User: The target is a halobacterial output domain-containing protein from Natronomonas, possibly shown here as just one domain. The binder is a nanobody. Here are the two sequences, each numbered straight along its chain rather than by an antibody scheme.
Target: MFRTEWSSERPPSLAVVEAVATVTDSEPTKLPLLNDAINTDALDTLFVPEADDQLRVSFVYDGLDITVDGEGSVTVSPVE
Starting nanobody: QVQLVESGGGLVQAGGSLRLSCAASGRTDDILFLGWFRQAPGKEREIVGAIIWDSDVAYYADSVRGRVTISRDYAQNTVYLQMNSLKPEDTAVYYCAARRPGPDRNPQRPESWDYWGQGTQVTVSS

Co-folded model of the target and the binder:
Amino acid sequence: MFRTEWSSERPPSLAVVEAVATVTDSEPTKLPLLNDAINTDALDTLFVPEADDQLRVSFVYDGLDITVDGEGSVTVSPVE
Amino acid sequence: QVQLVESGGGLVQAGGSLRLSCAASGRTDDILFLGWFRQAPGKEREIVGAIIWDSDVAYYADSVRGRVTISRDYAQNTVYLQMNSLKPEDTAVYYCAARRPGPDRNPQRPESWDYWGQGTQVTVSS
Repeated sequence: MFRTEWSSERPPSLAVVEAVATVTDSEPTKLPLLNDAINTDALDTLFVPEADDQLRVSFVYDGLDITVDGEGSVTVSPVE
Repeated sequence: QVQLVESGGGLVQAGGSLRLSCAASGRTDDILFLGWFRQAPGKEREIVGAIIWDSDVAYYADSVRGRVTISRDYAQNTVYLQMNSLKPEDTAVYYCAARRPGPDRNPQRPESWDYWGQGTQVTVSS
């Protein structure tokens, strides 16, 4: 499990790609396009500083379980 | 334009289950979220959950998390809200809603959503 943060300066779409790059020891440009796993405009629209703290989205990206929540957290875990 | 029609509301005992349907028609390629709101008497309309239209990923309000599931039937262009373990506090009018892309509006607020159905009543008796 790896945990990082999103913020108004680091939107969820960026935070997710950077987190997965860190976990996989990869350059971000070598990862699959995030937009192929989840609509990045939807993700960044949904998670703004004014969002409900309890809001949570989970999806699979690059074979990892990603969770984004309204408290400003991005969590990367192994699938299963 | 997008048209939304809800169905499946009714009376159910506490602990029971109910499935609501929202049939979507029209220009659905122009929406970003499709989801469910509810409004209990004397309370403000609140989000229950939604699906990200082109990614098939759902999100839920904390008050219902673990008890509801949103899914989509592509053949009928219909979104379902499956509600389990219903409680009397779930009693409300449930509305289907859709939202177009728009960077300046909080998607959890009902006023930021563009299309609305007529609502379907869900009543949970104790």
Which part of the target does the nanobody face?

Reply: A mostly greasy patch with polar edges. Helical residues A37, D41, A42, T45 and L46 form one part, strand residues R56, V57, S58 and F59 another, and the loop residues I38, N39, D52, Q54 and L55 complete it. In the starting model, the binder's L32 and F33 (CDR1) lie against the target's A42, and F33 also reaches T45 and L46. From CDR2, I52 and V57 meet I38, while Y59 covers L46, L55 and V57. From CDR3, P107 rests on T45 and L46, and Q108 sits by D52 and L55.

User: How far can I trust what you say about each candidate?

Reply: Treat it as a forecast: the structures and the changes in binding both come from computation, and nobody has measured them. Whether any of these designs really binds is unknown.

User: Before I put V57→L/Y59→L on the order sheet, tell me: does it hurt binding to the target? Both positions are in CDR2.

Reply: Yes, binding is predicted to suffer, so the starting design remains the current lead. V57 met the target's I38, and Y59 covered L46, L55 and V57. The model finds no reliable placement for the leucines, so their contacts can't be read. Losing Y59's broad aromatic ring may matter, but the pair doesn't separate the two mutations.

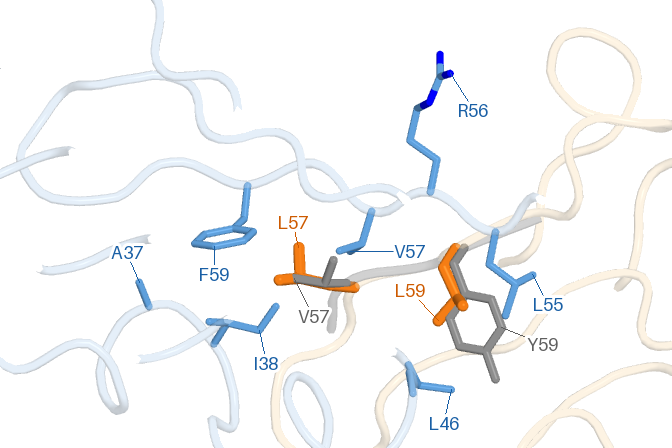
Close-up of V57→L/Y59→L, with old side chains gray, new ones orange and target residues blue, among them I38, L46, L55 and V57. Only one of the repeated predictions is pictured each time, with dashes for its possible hydrogen bonds; a bond that most other predictions lack is treated as absent in the text.

User: Does F33→L/L34→M cost us anything in binding to the target? These are CDR1 neighbors.

Reply: Yes, a predicted loss, and the lead is unchanged. F33 lies on the target's A42, T45 and L46, whereas L34 has no steady contact with the target. Leucine is smaller than phenylalanine and not aromatic, so it probably covers that patch less well. The variant's own pose is too uncertain to check this.

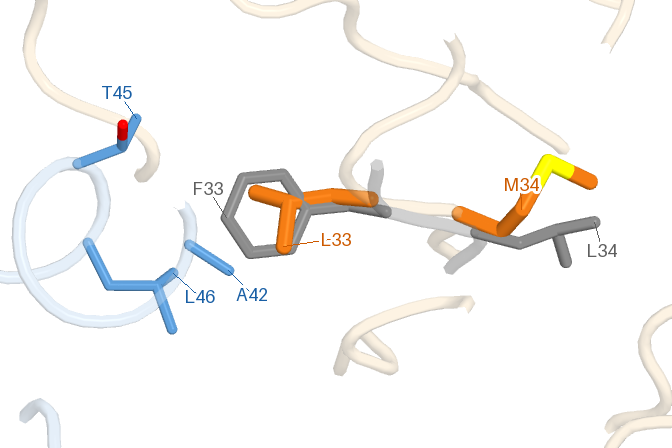
Close-up of F33→L/L34→M beside the target's A42, T45 and L46.

User: Which direction does the affinity for the target move with R99→L, in CDR3?

Reply: Upward, and by a large predicted margin, so L99 is carried forward into a new current lead. The contacts don't explain the size of the gain. R99 only grazed the target's T45, and L99 has no steady contact at all. Elsewhere, the binder's V57 gains a contact with the target's V57, while Q108 loses its hydrogen bond to the backbone of D52. Perhaps a charged side chain with no partner was a burden here, but that is only an inference.

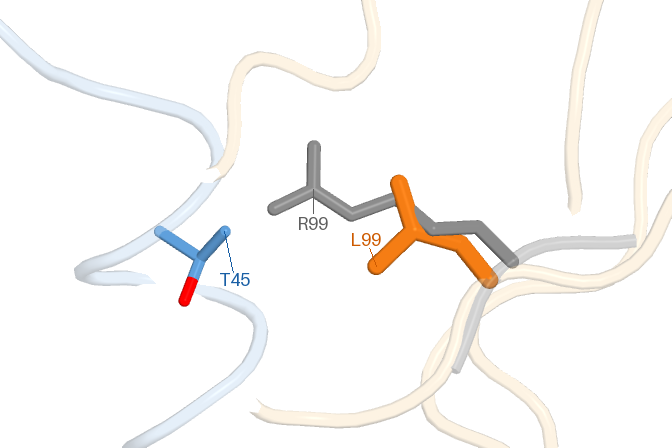
Close-up of R99→L near the target's T45.

User: Would L32→D/Q108→M hurt binding to the target? That joins a CDR1 mutation to one in CDR3.

Reply: No, it is predicted to help, and both mutations join the lead. L32 lay against the target's D41, A42 and T45. D32 keeps A42 and gains a hydrogen bond to N39, although it sits near D41, which carries the same negative charge. At 108, glutamine's light touch on D52 and L55 becomes methionine's light touch on L46 and L55. A polar partner for N39 and a greasier neighbor for the leucines both seem plausible benefits, but the pair can't say which counts.

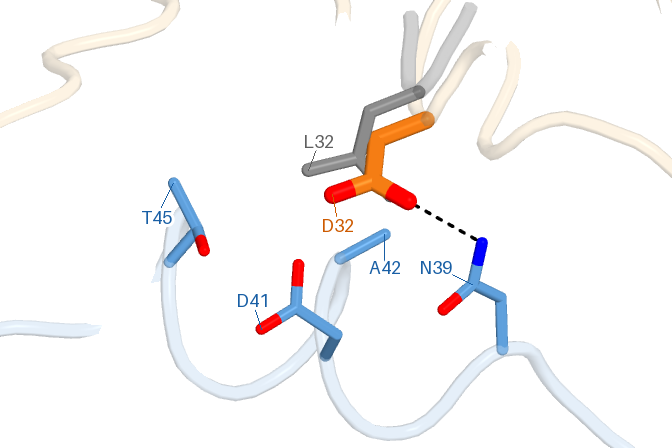
Close-up of L32→D with the target's N39, D41, A42 and T45.

User: Does D54→P/A58→P cost us anything? Both are in CDR2.

Reply: No cost; the model predicts a gain, and both prolines are carried into the current lead. The direct changes are small. D54 had no steady contact in the previous lead, and P54 merely brushes the target's N39. Position 58 touches R56 and V57 lightly before and after. Nearby, I52 trades A42 for the target's V57, M108 settles more firmly on L55, and the binder's V57 loses its contact with the target's V57. These shifts don't clearly account for the improvement.

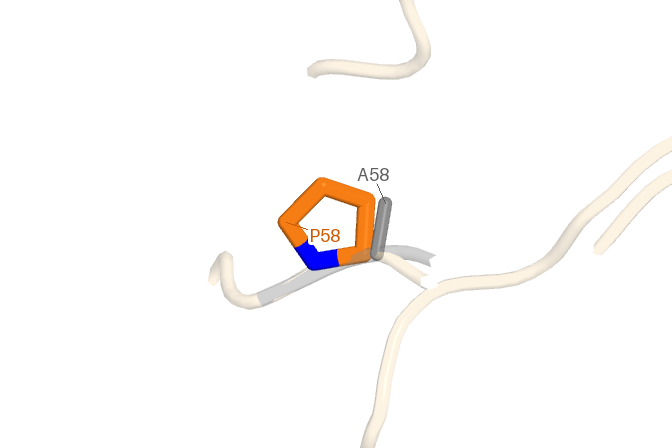
Close-up of A58→P, where no target residue is close enough to be drawn.

User: Which way does predicted affinity go with S55→Y/Y59→S, which puts a tyrosine at one CDR2 position and takes one from another?

Reply: Sharply downward, so the lead stays put. Y55 does gain ground, reaching the target's D36, A37 and I38 where S55 only skimmed A37. But S59 touches V57 and gives up L46 and L55. Small, polar serine is probably a poor cover for those leucines. F33 also loses T45, and R65 loses its hydrogen bond to the backbone of Q54. New backbone hydrogen bonds from Y60 to R56 and from D62 to Q54 don't rescue the prediction.

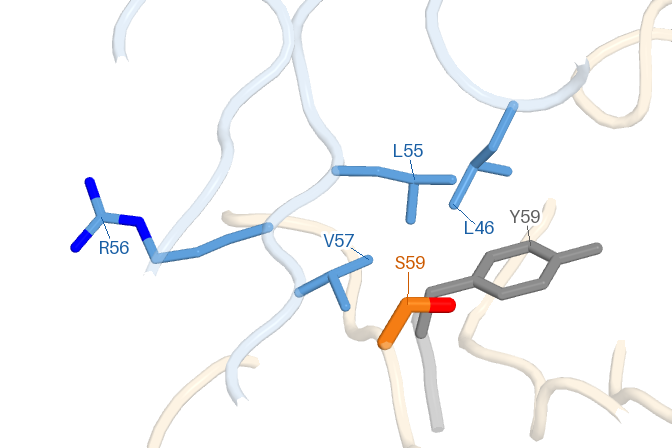
Close-up of Y59→S with the target's L46, L55, R56 and V57.

User: Before Y59→F/P107→L goes any further: does it hurt binding?

Reply: Yes, badly, according to the model, and neither mutation is kept. The contacts don't show why. F59 still covers the target's L46 and L55 and adds V57, while L107 stays on T45 and L46 just as P107 did. This is a useful caution: a greasy replacement can keep its neighbors and still be predicted to bind much less well.

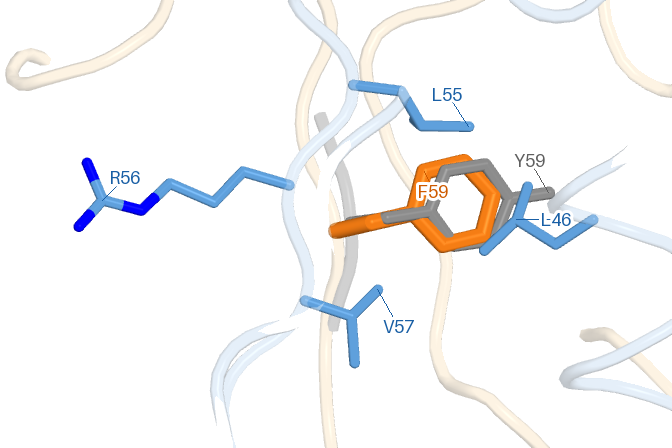
Close-up of Y59→F with the target's L46, L55, R56 and V57.

User: Is there a cost to Y59→R/R105→H, one mutation in CDR2 and one in CDR3?

Reply: Yes, a large predicted loss; the current lead is retained. Y59 sits on the target's L46 and L55, and R105 only grazes T45. With no dependable pose for the variant, its new contacts are unknown. A likely problem is placing arginine's charge against two greasy leucines, though R105→H could contribute too.

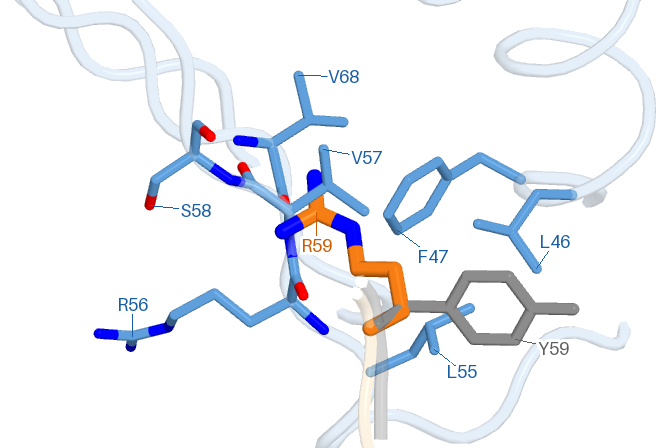
Close-up of Y59→R laid onto the earlier design's pose, near target residues including L46, L55 and V57.

User: Which direction does affinity move with F33→P/M108→L?

Reply: Far downward, as predicted, so F33 and M108 both stay. F33 covers the target's A42, T45 and L46, and M108 rests on L55. Proline is much smaller than phenylalanine and has no aromatic ring, which probably leaves the helix patch poorly covered. The model offers no firm placement for either new side chain, and the pair hides their separate effects.

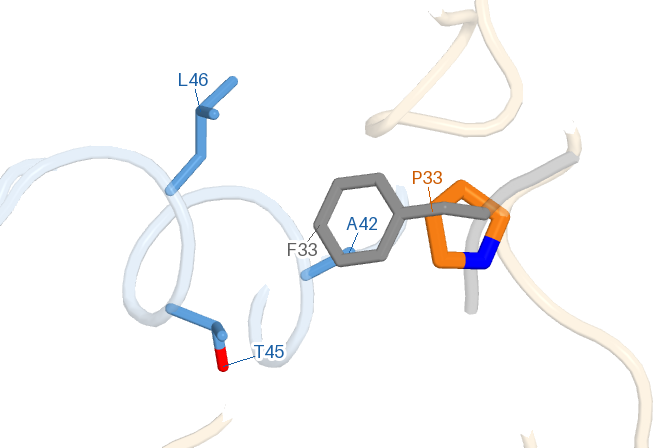
Close-up of F33→P laid onto the earlier design's pose, beside the target's A42, T45 and L46.

User: Now a single mutation, D32→M. Does it hurt binding to the target?

Reply: Yes, the model predicts weaker binding, and D32 is kept. M32 packs against the target's D41, A42 and T45, so it touches more of the helix and removes the like charge beside D41. What it loses is the hydrogen bond to N39. Because nothing else changed, the comparison is clean: aspartate is preferred to methionine here, probably because its polarity suits N39.

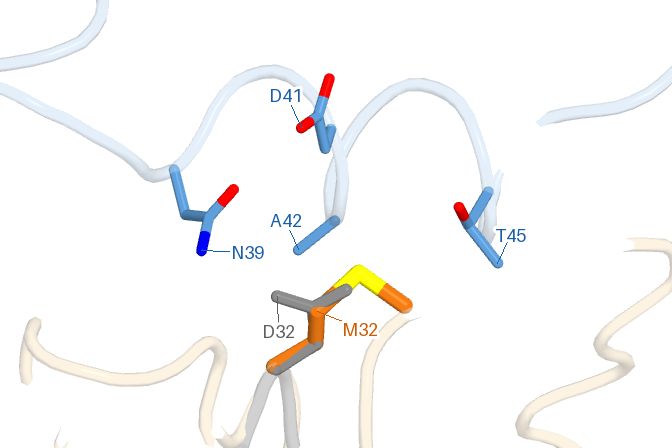
Close-up of D32→M with the target's N39, D41, A42 and T45.

User: What about P54→Q/P107→Q, two prolines swapped for glutamine? Any cost?

Reply: A heavy one, by prediction, and both prolines remain in the lead. P54 barely meets the target's N39, while P107 lies on T45 and L46. Polar glutamine is probably a poorer match for L46 than proline is, but neither mutation was tried alone, and the glutamines have no trustworthy pose to examine.

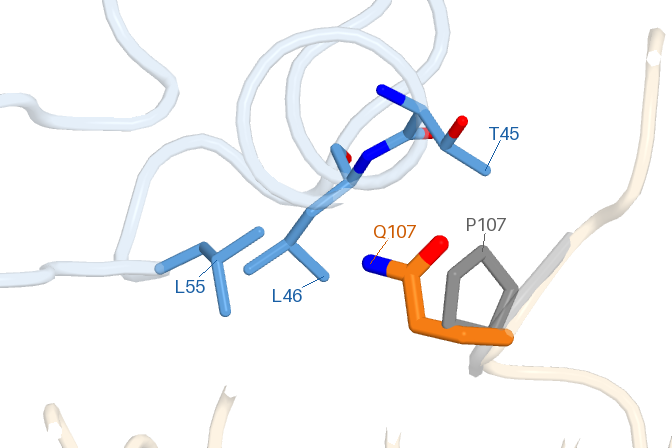
Close-up of P107→Q laid onto the earlier design's pose, near the target's T45, L46 and L55.

User: And the direction of affinity with F33→L/I52→T, across CDR1 and CDR2?

Reply: Steeply downward in the prediction; the lead doesn't change. F33 covers the target's A42, T45 and L46, and I52 sits on I38 and V57. Both replacements are smaller, and threonine is also more polar, so greasy contact is probably lost in two places. That remains an inference, since the modelled pose is unreliable.

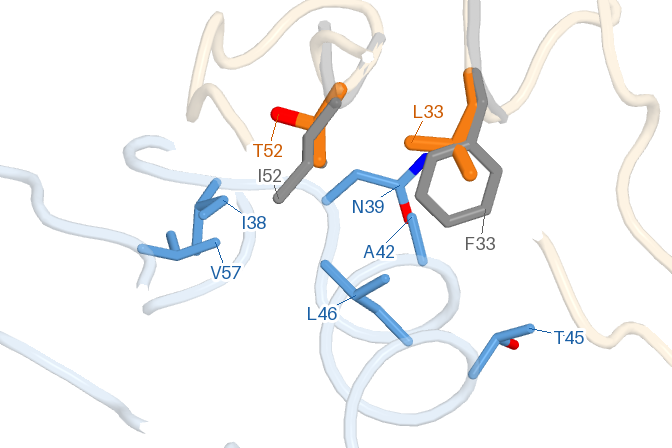
Close-up of F33→L/I52→T laid onto the earlier design's pose, with target residues including I38, A42, L46 and V57.

User: Would I regret ordering F33→Q/P107→E, or does binding survive?

Reply: Binding is predicted to suffer greatly, so this candidate is set aside. Both old side chains meet the target's T45 and L46, and F33 also covers A42. The mutations bring a polar group and a negative charge to a largely greasy area, which is a probable reason for the drop. The share due to each is unknown, and the new contacts can't be read with confidence.

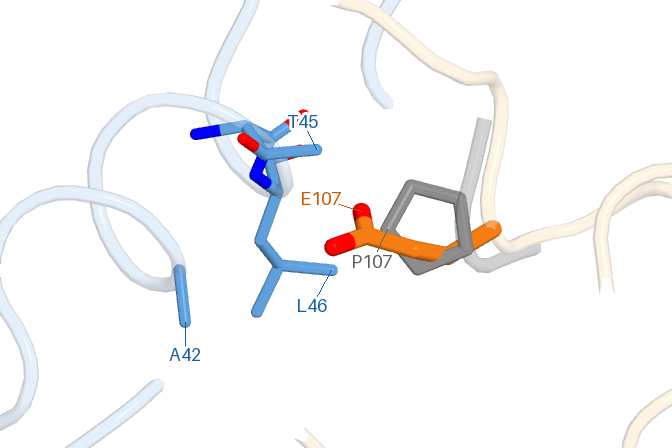
Close-up of P107→E laid onto the earlier design's pose, beside the target's A42, T45 and L46.

User: Does I52→F/P101→K cost us binding? One is in CDR2, the other in CDR3.

Reply: Yes, a great deal, on the model's estimate, and I52 and P101 are retained. I52 packs against the target's I38 and V57, while P101 only skims D41. Lysine's positive charge might have been expected to suit D41, but any such benefit doesn't show in the result. Phenylalanine may be too large for the isoleucine's place, although this pair alone can't establish that.

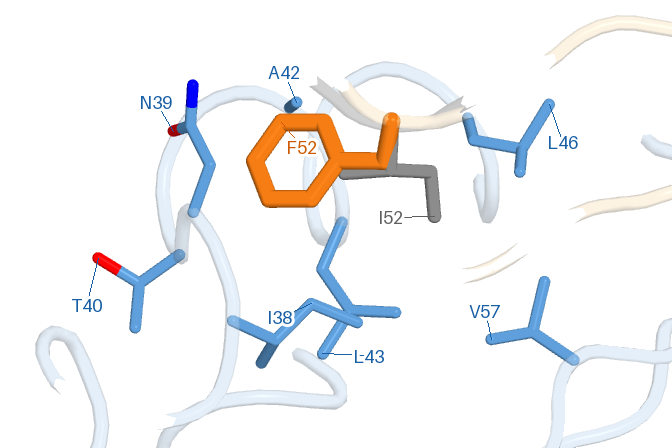
Close-up of I52→F laid onto the earlier design's pose, with target residues including I38, A42, L46 and V57.

User: Which way does Y59→V/P107→R push affinity?

Reply: Strongly downward, the model predicts, leaving the lead as it was. V59 keeps the target's L46 and L55 and adds V57, but R107 holds only T45 and loses L46. D62 gains a salt bridge with R56, and there are new backbone hydrogen bonds from Y60 to R56 and from D62 to Q54. Against that, the binder's V57 leaves I38, and R65 loses the backbone of Q54. Charged arginine probably suits L46 poorly, but the pair leaves the main cause open.

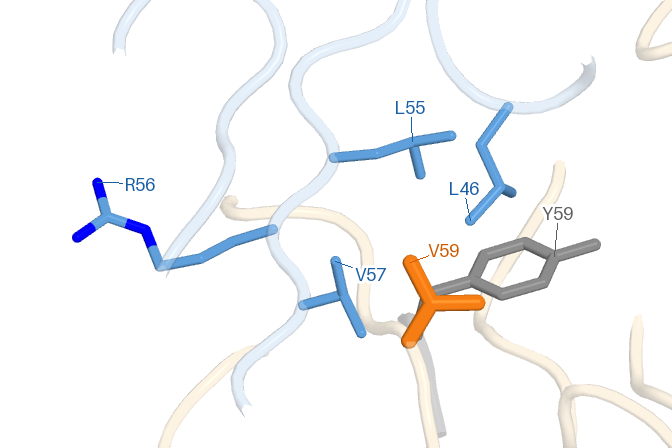
Close-up of Y59→V with the target's L46, L55, R56 and V57.

User: Before ordering D32→L/F33→P, should I expect it to hurt binding?

Reply: Yes, with a large predicted drop, so D32 and F33 stay in the lead. Leucine can't replace D32's hydrogen bond to the target's N39, and proline is a small substitute for the ring that covers A42, T45 and L46. Both losses probably matter, but their shares are unknown and the variant has no settled pose.

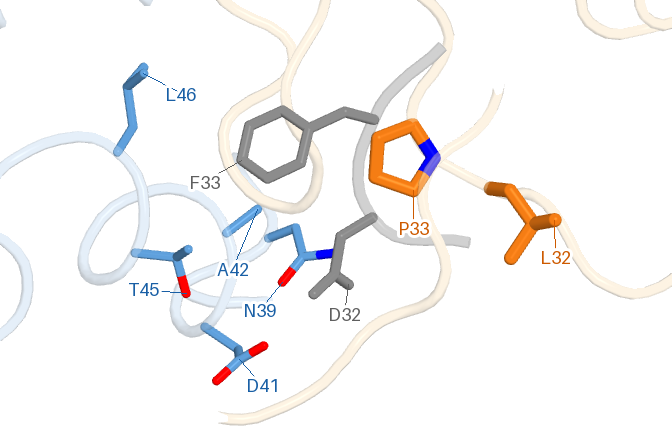
Close-up of D32→L/F33→P laid onto the earlier design's pose, with the target's N39, D41, A42, T45 and L46.

User: Does Y59→F/P107→M come at a cost?

Reply: Yes, binding is predicted to weaken, though less drastically than in many of the other pairs. The lead stands. F59 keeps the target's L46 but loses L55, and M107 keeps L46 but loses T45. The narrower coverage fits the drop, without showing which mutation is responsible.

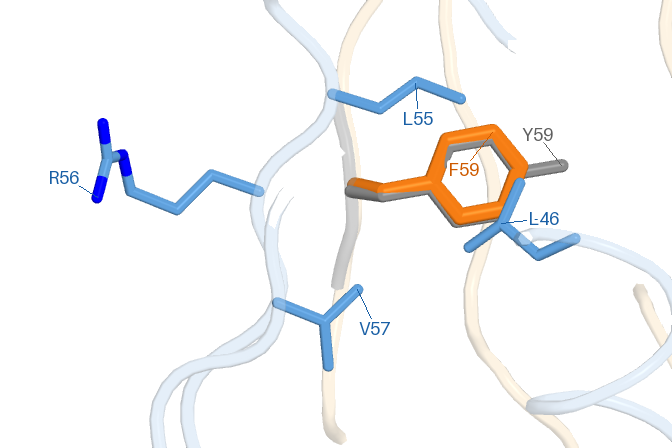
Close-up of Y59→F with the target's L46, L55, R56 and V57.

User: And I52→F by itself: where does affinity go?

Reply: Far downward, again as a prediction, so I52 remains. With no companion mutation, the loss belongs to this swap. I52 rests on the target's I38 and V57, and the larger, aromatic phenylalanine probably doesn't fit the same space. The model gives no dependable pose to confirm that.

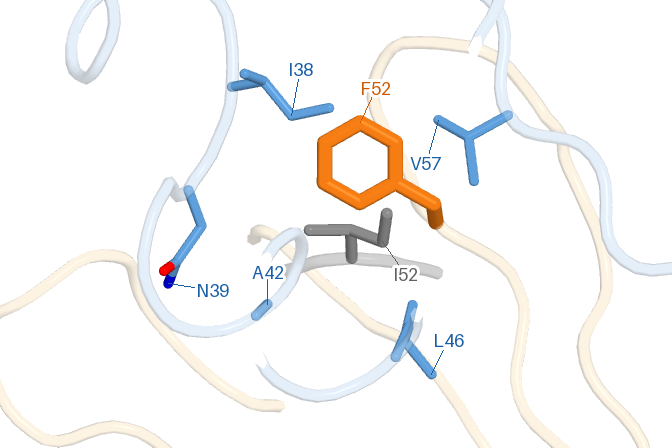
Close-up of I52→F with the target's I38, N39, A42, L46 and V57.

User: Which design comes out on top, then?

Reply: The lead carrying L32→D, D54→P, A58→P, R99→L and Q108→M, which is predicted to bind far better than the starting nanobody.
Final design: QVQLVESGGGLVQAGGSLRLSCAASGRTDDIDFLGWFRQAPGKEREIVGAIIWPSDVPYYADSVRGRVTISRDYAQNTVYLQMNSLKPEDTAVYYCAALRPGPDRNPMRPESWDYWGQGTQVTVSS

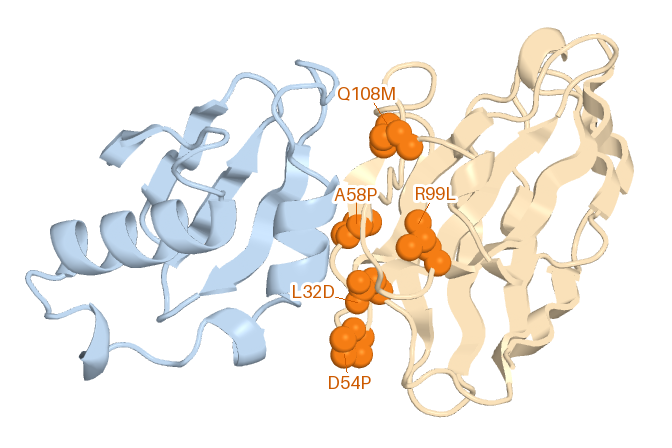
The whole final complex, with the target pale blue, the binder pale orange and the side chains that differ from the start shown as orange spheres.

User: So what does this target want from a binder?

Reply: The predictions favor a greasy center with a few well-placed polar contacts. At 33, keep the aromatic phenylalanine over the target's A42, T45 and L46; leucine, proline and glutamine all came out worse, though always with a partner mutation. At 52, keep a medium-sized greasy side chain against I38 and V57. Phenylalanine alone is strongly disfavored, and threonine did badly in a pair.

At 59, tyrosine over L46 and L55 outranks every pair that replaced it, even those with greasy substitutes that kept much of the contact. At 107, proline beside T45 and L46 is likewise the safest choice, again judged only from pairs.

At the polar edge, aspartate at 32 suits N39 and clearly beats methionine, despite the nearby D41. In the framework, R65 bonds to the backbone of Q54, but it was never varied. Leucine at 99 is strongly favored over arginine, for reasons the contacts don't reveal. Methionine at 108 and the prolines at 54 and 58 arrived in favorable pairs, so their individual value is uncertain.

What to avoid, then, is extra bulk at 52, a small or polar replacement for F33, and charge against L46 and L55. Nor should a longer list of contacts be taken as proof of better binding: several candidates gained contacts and were still predicted to be worse.